# A nanobody at the surface of a Rieske protein

The target was a Rieske (2Fe-2S) protein from an Acidobacteriota bacterium, or possibly one domain of it. Its site consisted mostly of loops, with aromatic side chains among prolines, glycines and charged residues. All structures and binding effects described here were predicted by computer and are not experimental results.

Target: MFMRFFFPRALFEPSTICDLGPPSDYLLGVSDRFKQKCRIYVVREPTRIFAIFAKCTHLGCTPDWKPSENKFKCPCHGSGYTPEGINFEGPAPRPMDRAHIEIDSSGRMIADTSRLYSWYKSQGGKDEFEEPGAYIQV

Starting nanobody: QVQLQESGGGLVQAGGSLRLSCVASGRTISDNISVWFRQAPGKERKFVAAIGEGVTLYAESVKGRFTISRDNAKNTVHLQMNSLKPEDTAVYYCHSRDPDTEEGYWGKGTQVTVSS

A model of the two together, with the target as the first chain:
């Protein structure tokens, strides 16, 4: 009996899943460690960690983190965002979305960019940043 | 031409409260995303709170102590600051951005000083 039918978990994971490692790997502030691999920025605050999906809400370019200016800056049309991803400069119409994040059984943070949480100004308003899965309590 | 003017800053003892106002003249800001920032001497401006249509967001350091609100009839955004700490000492700036026209405006700032 061959066990070829039991593949490593990585072979069946969607490209949207990102293993961020344990919360203890992160200092306060913005980490760009997973920008290239997963298109996310990890943000650690004193009591929570969340993942910003690095897609500018104007036309979908990837904003850069500028630590000396304490902001994200989109290279395409100059949109600026706070470290929390809140738009305040240029054409972006709303904050960047946040990716789902949870701690797995091994104590590692797992982000899922197929599940986004949004803060919209549209009809009725939408504030998903406080929903379960939009952050990890630390 | 739009101008934003902050008011309501001042000197207050730790544990006290202040209410900041940001009044817009020229265009209405009722549909804008409005943001309070603060800047301590020698430091970068930091996000404090944001208000859009029916939604609010707060920096972790002020959550539960500060409340952002909007009075559309007076074209004004407020920041109610309770349980103030010396760490809240800064110049507070109002920013408001029209998402349809992409125009953004800054106020001149109002000083808040919290003594221990």
């Amino acid at each position: 009996m061959f066990m070829r039918f039991f593949f490593p978990r990585a072979l069946f994971e969607p490209s949207t899943i990102c293993d961020l490692g344990p919360p203890s790997d992160y200092l306060l502030g913005v980490s760009d460690r997973f920008k290239q691999k997963c298109r996310i920025y990890v943000v650690r605050e004193p009591t929570r960690i969340f993942a910003i999906f690095a897609k500018c809400t104007h036309l979908g370019c990837t904003p850069d983190w500028k630590p000396s200016e304490n902001k994200f800056k989109c290279p395409c049309h100059g949109s600026g965002y706070t470290p929390e991803g809140i738009n305040f400069e240029g054409p972006a119409p709303r904050p960047m979305d946040r990716a789902h994040i949870e701690i797995d059984s091994s104590g590692r943070m797992i982000a899922d960019t197929s599940r986004l949480y949004s803060w919209y100004k549209s009809q009725g308003g939408k504030d998903e940043f406080e929903e379960p899965g939009a952050y990890i309590q630390v | 031409q739009v101008q934003l003017q902050e008011s309501g800053g001042g000197l207050v003892q730790a544990g006290g409260s202040l209410r900041l106002s940001c009044v817009a003249s020229g265009r209405t800001i009722s549909d804008n995303i409005s943001v309070w920032f603060r800047q301590a001497p020698g430091k970068e401006r930091k996000f404090v709170a944001a208000i859009g249509e029916g939604v609010t967001l707060y920096a972790e350091s002020v959550k539960g102590r500060f409340t952002i609100s909007r009075d559309n009839a007076k074209n004004t955004v407020h920041l109610q600051m309770n349980s103030l700490k010396p760490e809240d000492t800064a110049v507070y700036y109002c920013h408001s951005r029209d998402p349809d026209t992409e125009e953004g405006y800054w106020g001149k700032g109002t000083q808040v000083t919290v003594s221990s």

Residues were numbered sequentially along each chain, without an antibody scheme. Initially, CDR1 and CDR2 lay near the target's W119, and CDR3 along its F88–A92 loop. Each step altered the baseline, the best design up to that point.

## The CDR2 and CDR3 contacts

In step 1, L57V/E102L was predicted to bind worse than the baseline. L57 had rested against the target's I86 and F129, and E102 against its P91. The variant had no reliable pose. Valine may have been too short to reach the hydrophobic pair, but its effect could not be separated from that of L102.

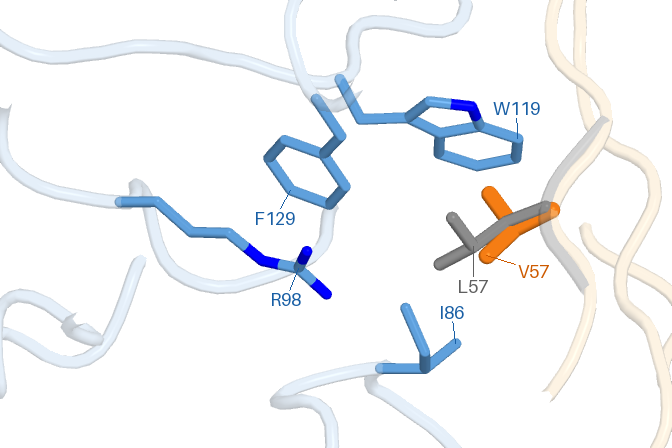
L57V near the target's I86, W119 and F129, overlaid on the baseline pose, with the old side chain gray, the new one orange and target residues blue. Here and below, any dashes link polar atoms that lie close in one sampled model; the text goes by what most predictions agree on, which may be fewer bonds.

With V55S/G104H, step 2 produced a stronger predicted binder, which became the baseline. V55 had touched the target's W119 and G125–D127; serine kept only W119. G104 had lacked a steady contact, whereas histidine lay against the target's F88–G90 and hydrogen-bonded to the backbone of F88 and G90. The binder's R97 lost its G90 bond and P91 packing. Histidine's new contacts plausibly explained the gain, although neither replacement was tested alone.

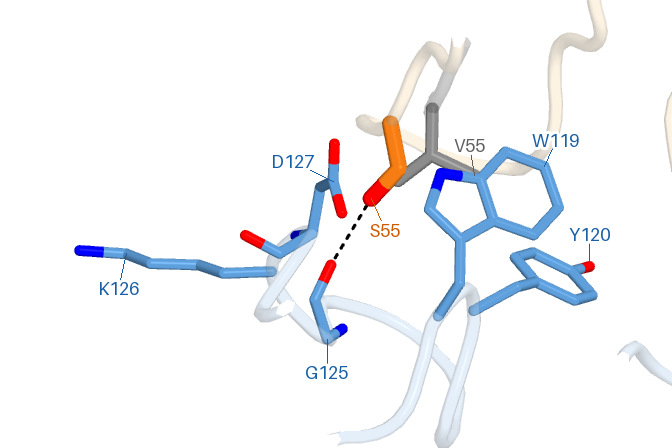
V55S beside the target's W119, Y120 and G125–D127.

The D31F/G54S variant of step 3 showed far poorer predicted binding and no dependable pose. The backbone of D31 had hydrogen-bonded to the target's Y120, and G54 had grazed its G125. Either a bulky ring in CDR1 or the loss of glycine's flexibility in CDR2 could have disturbed these loops.

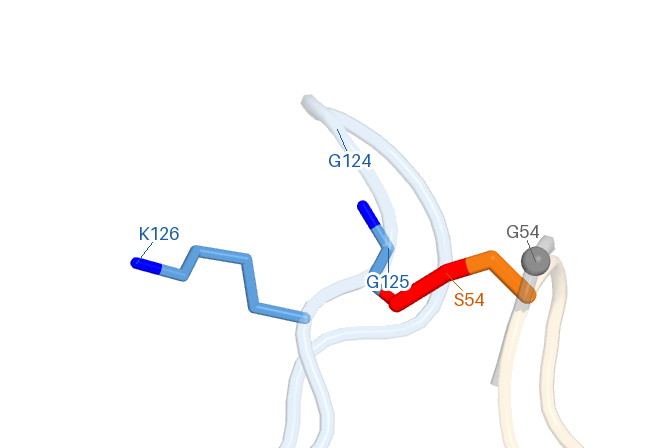
G54S beside the target's G124, G125 and K126.

For E53I/L57I in step 4, computed binding deteriorated. Position 53 still touched the target's Y120, and position 57 its I86, W119 and F129, so the contacts did not explain the decline.

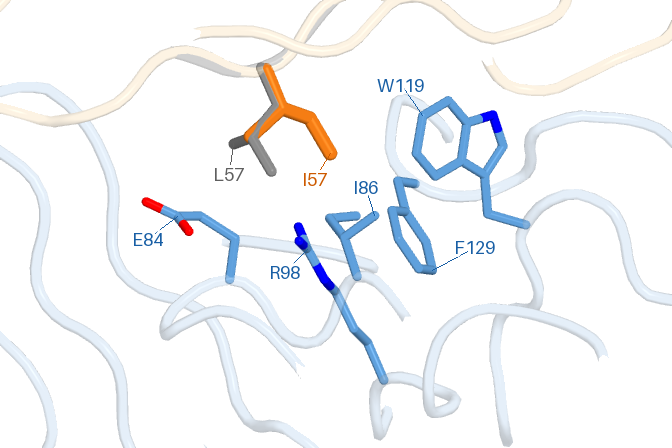
L57I near the target's I86, W119 and F129, with the baseline overlaid on the variant's pose.

Carrying A50G/H104V in step 5, the binder was expected to attach far less firmly. A50 had leaned on the target's W119, and H104 had bonded to its F88 and G90 backbone. No convincing pose emerged. Glycine lacks alanine's methyl group and valine cannot form side-chain hydrogen bonds, so both contacts may have suffered.

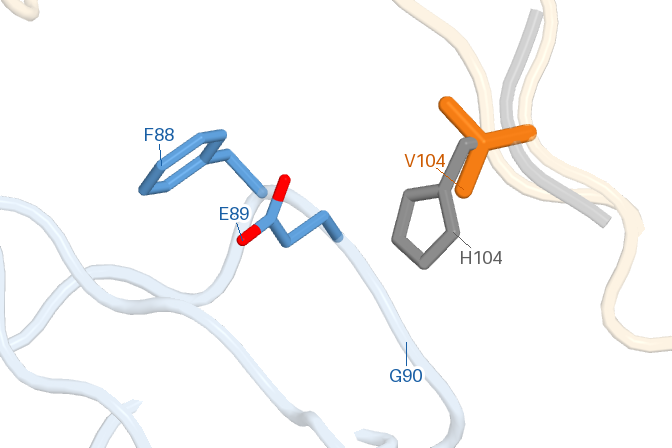
H104V beside the target's F88, E89 and G90.

## The target's W119 patch and F88–P93 loop

According to the prediction for step 6, S55H bound worse than the baseline. Serine had touched only the target's W119. Histidine also reached Y120 and K126 and hydrogen-bonded to the backbone of both. The added contacts left the loss unexplained, and cautioned against judging a design by contacts alone.

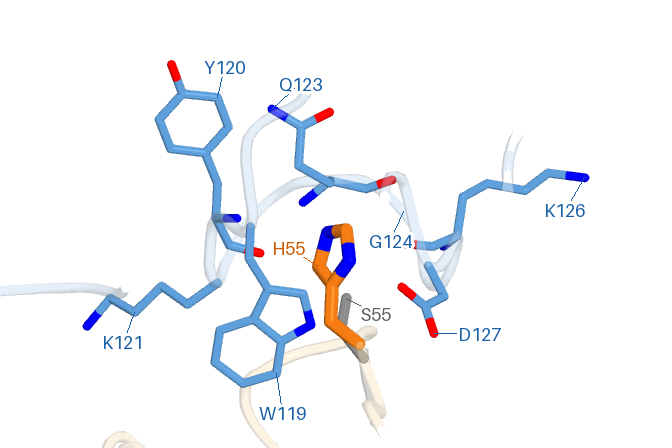
S55H beside the target's W119, Y120 and K126.

In step 7, I33D/H95Y left a far weaker predicted binder, without a trustworthy pose. I33 had nestled against the target's R94, W119 and Y120, while H95 had bonded to its F88 backbone. A carboxylate probably suited the aromatic patch poorly, and tyrosine may have been too long to preserve histidine's bond.

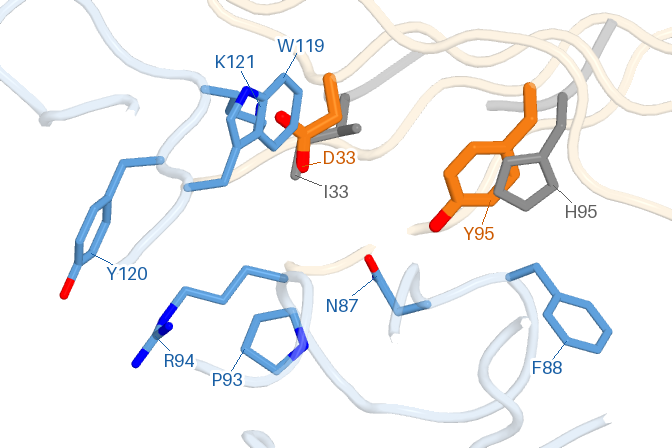
I33D/H95Y near the target's F88, R94, W119 and Y120.

Step 8, T56K/H104R, showed essentially unchanged predicted binding and was not carried forward. T56 had made a backbone hydrogen bond to the target's W119; lysine merely brushed W119 and D127. R104 kept contact with the target's F88 and E89 and bonded to the backbone of G90 and A92, while the binder's E102 left P91. Arginine thus appeared a workable donor for this loop, though gains and losses may have cancelled.

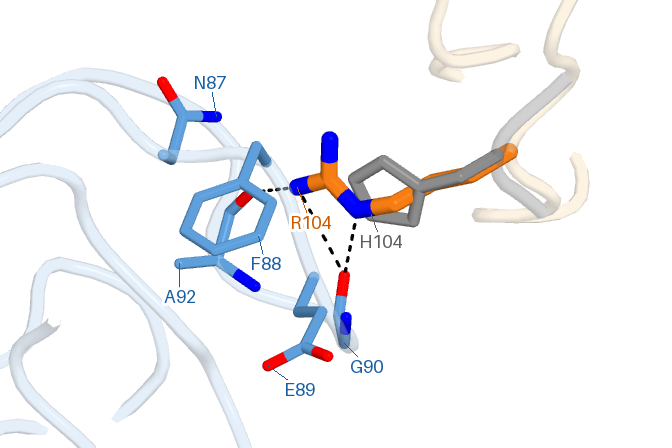
H104R beside the target's F88–G90 and A92.

For R97E in step 9, predicted binding fell sharply, and the pose became uncertain. Arginine had hydrogen-bonded to the backbone of the target's P91 and A92 and lain against P93. Glutamate cannot donate to backbone carbonyls, a likely reason for the cost of this single replacement.

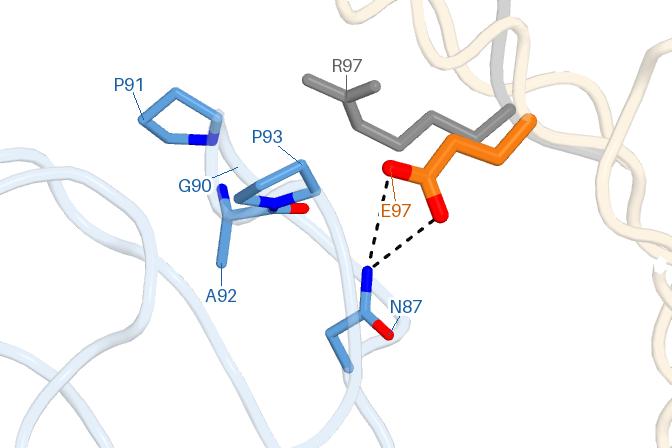
R97E beside the target's P91, A92 and P93.

## The binder loops facing the target's Y120

With G52P in step 10, the binder was expected to hold far less firmly. Glycine had only skimmed the target's W119 and Y120, and the variant could not be placed with confidence. Proline's ring restricts the backbone and may have distorted CDR2.

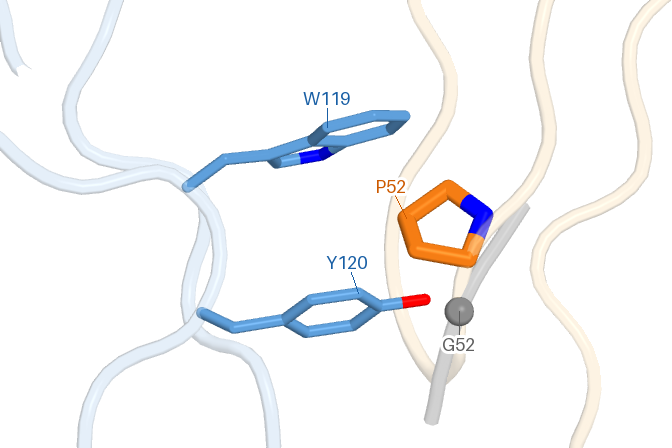
G52P beside the target's W119 and Y120.

The G54R/H95A variant of step 11 was predicted to bind far worse, again without a reliable pose. G54 had lightly touched the target's G125, and H95 had bonded to its F88 backbone. Arginine may have crowded the turn, and alanine could not supply histidine's bond. As in steps 3 and 7, paired replacements obscured the cause.

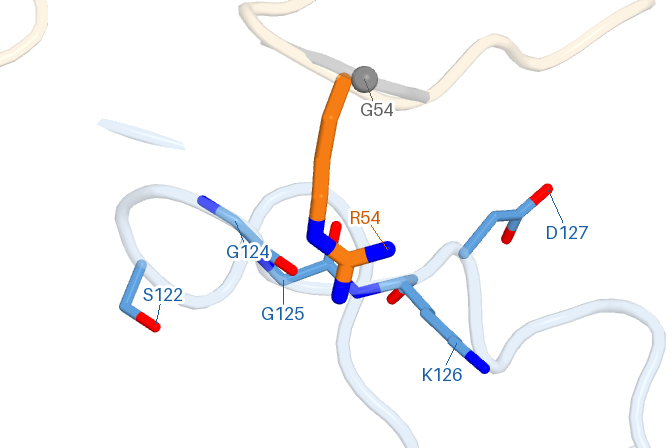
G54R near the target's G124–K126, overlaid on the baseline pose.

In step 12, G52R gave a stronger predicted binder and became the baseline. Where glycine had made glancing contact, arginine lay against the target's W119 and Y120, and the binder's E53 gained a hydrogen bond to Y120. Arginine's long chain and flat guanidinium suit aromatic surfaces. The position evidently had room, so proline's problem had more likely been backbone geometry.

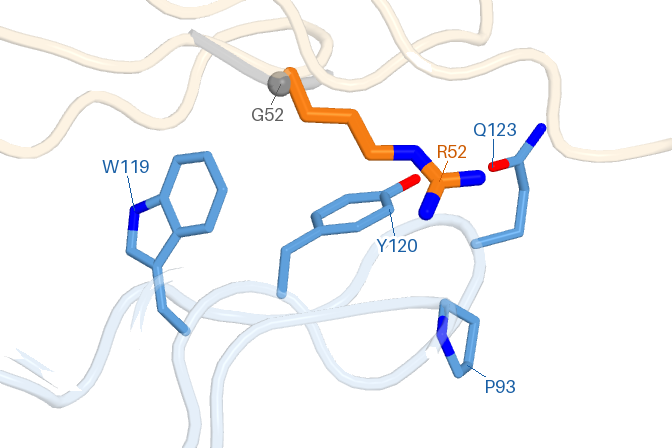
G52R beside the target's W119 and Y120.

The I33M/E53D variant of step 13 showed far better predicted binding and became the next baseline. I33 had touched the target's R94 and W119; methionine kept W119 and exchanged R94 for P95. D53 retained glutamate's packing and hydrogen bond with the target's Y120, and the binder's R97 regained contact with P93. Flexible methionine may have fitted the rings better, and shorter aspartate may have held its bond with less freedom, but their contributions were not separated.

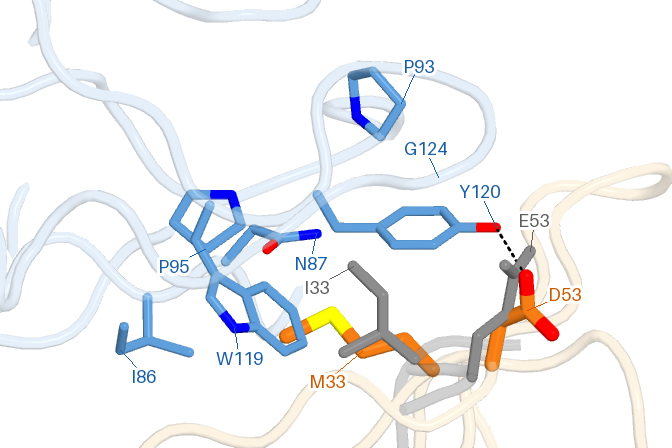
I33M/E53D near the target's P95, W119 and Y120.

## Around the target's I86, W119 and F129

For S55F in step 14, computed binding held about steady, and serine was retained. In this baseline, S55 touched the target's W119 and bonded to its G125 backbone. Phenylalanine gave up that bond but spread across W119, Y120, G125 and K126. As with histidine, broader contact brought no advantage.

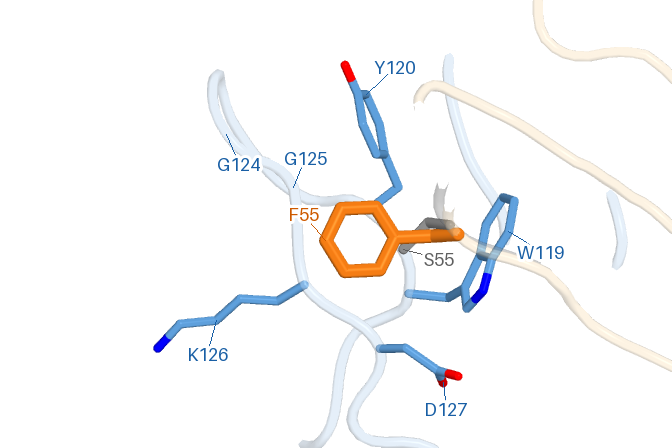
S55F beside the target's W119, Y120, G125 and K126.

Carrying S55I/L57P in step 15, the binder was expected to attach far less firmly, and its pose was unresolved. Isoleucine could not make serine's bond to the target's G125, and proline probably disrupted leucine's fit against I86, W119 and F129. Since phenylalanine had lost the same bond at little cost, proline was the likelier cause.

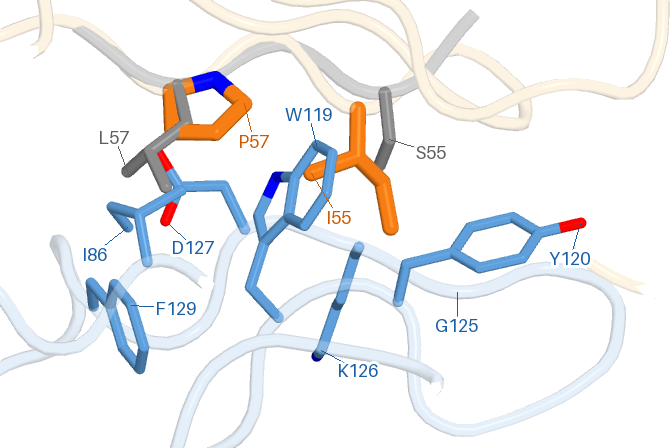
S55I/L57P near the target's I86, W119, G125 and F129, overlaid on the baseline pose.

In step 16, L57P/H104G was predicted to bind far worse, with no credible pose. It removed both the leucine facing the target's I86, W119 and F129 and the histidine bonded to its F88 and G90. Glycine at 104 had allowed a pose in the starting design, again casting suspicion on proline without isolating it.

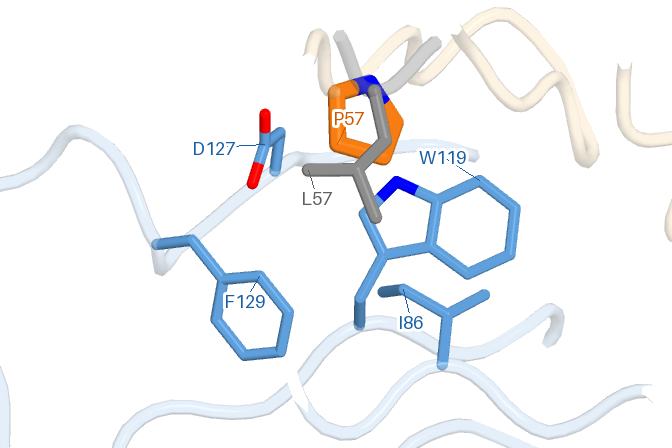
L57P beside the target's I86, W119 and F129.

## The interface as a whole

The best design came from step 13 and carried I33M/G52R/E53D/V55S/G104H. It was predicted to bind far better than the starting nanobody, with a confidently modelled interface.

Final nanobody: QVQLQESGGGLVQAGGSLRLSCVASGRTISDNMSVWFRQAPGKERKFVAAIRDGSTLYAESVKGRFTISRDNAKNTVHLQMNSLKPEDTAVYYCHSRDPDTEEHYWGKGTQVTVSS

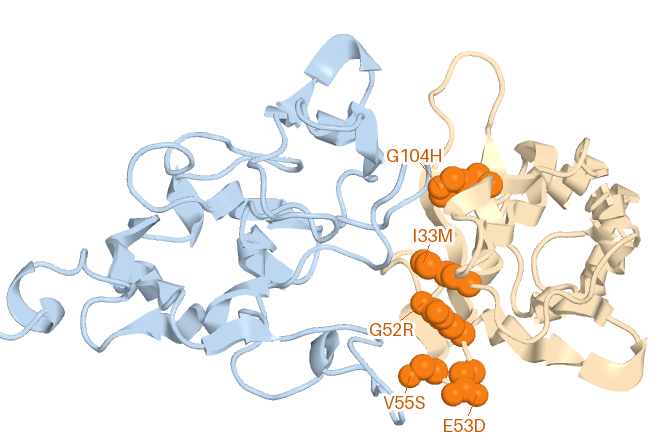
The final complex, with the target pale blue, the binder pale orange and side chains differing from the start as orange spheres.

Along the target's F88–A92 backbone, the predictions favored hydrogen-bond donors: the binder's R97, H95 and H104, with arginine a possible alternative at 104. Around the target's W119 and Y120, they favored flexible, hydrophobic M33, long R52 and short, acidic D53, with A50 and L57 preserved and serine sufficient at 55. Framework residues F37, F47 and W106 covered the target's T82–F88 stretch, while E60 bonded to its T47 and K63 paired with its E130, though none was varied.

The predictions argued most directly against glutamate at binder position 97, proline at 52 and histidine at 55. Paired replacements suggested, less certainly, avoiding aspartate at 33 and any departure from G54, L57 or H95.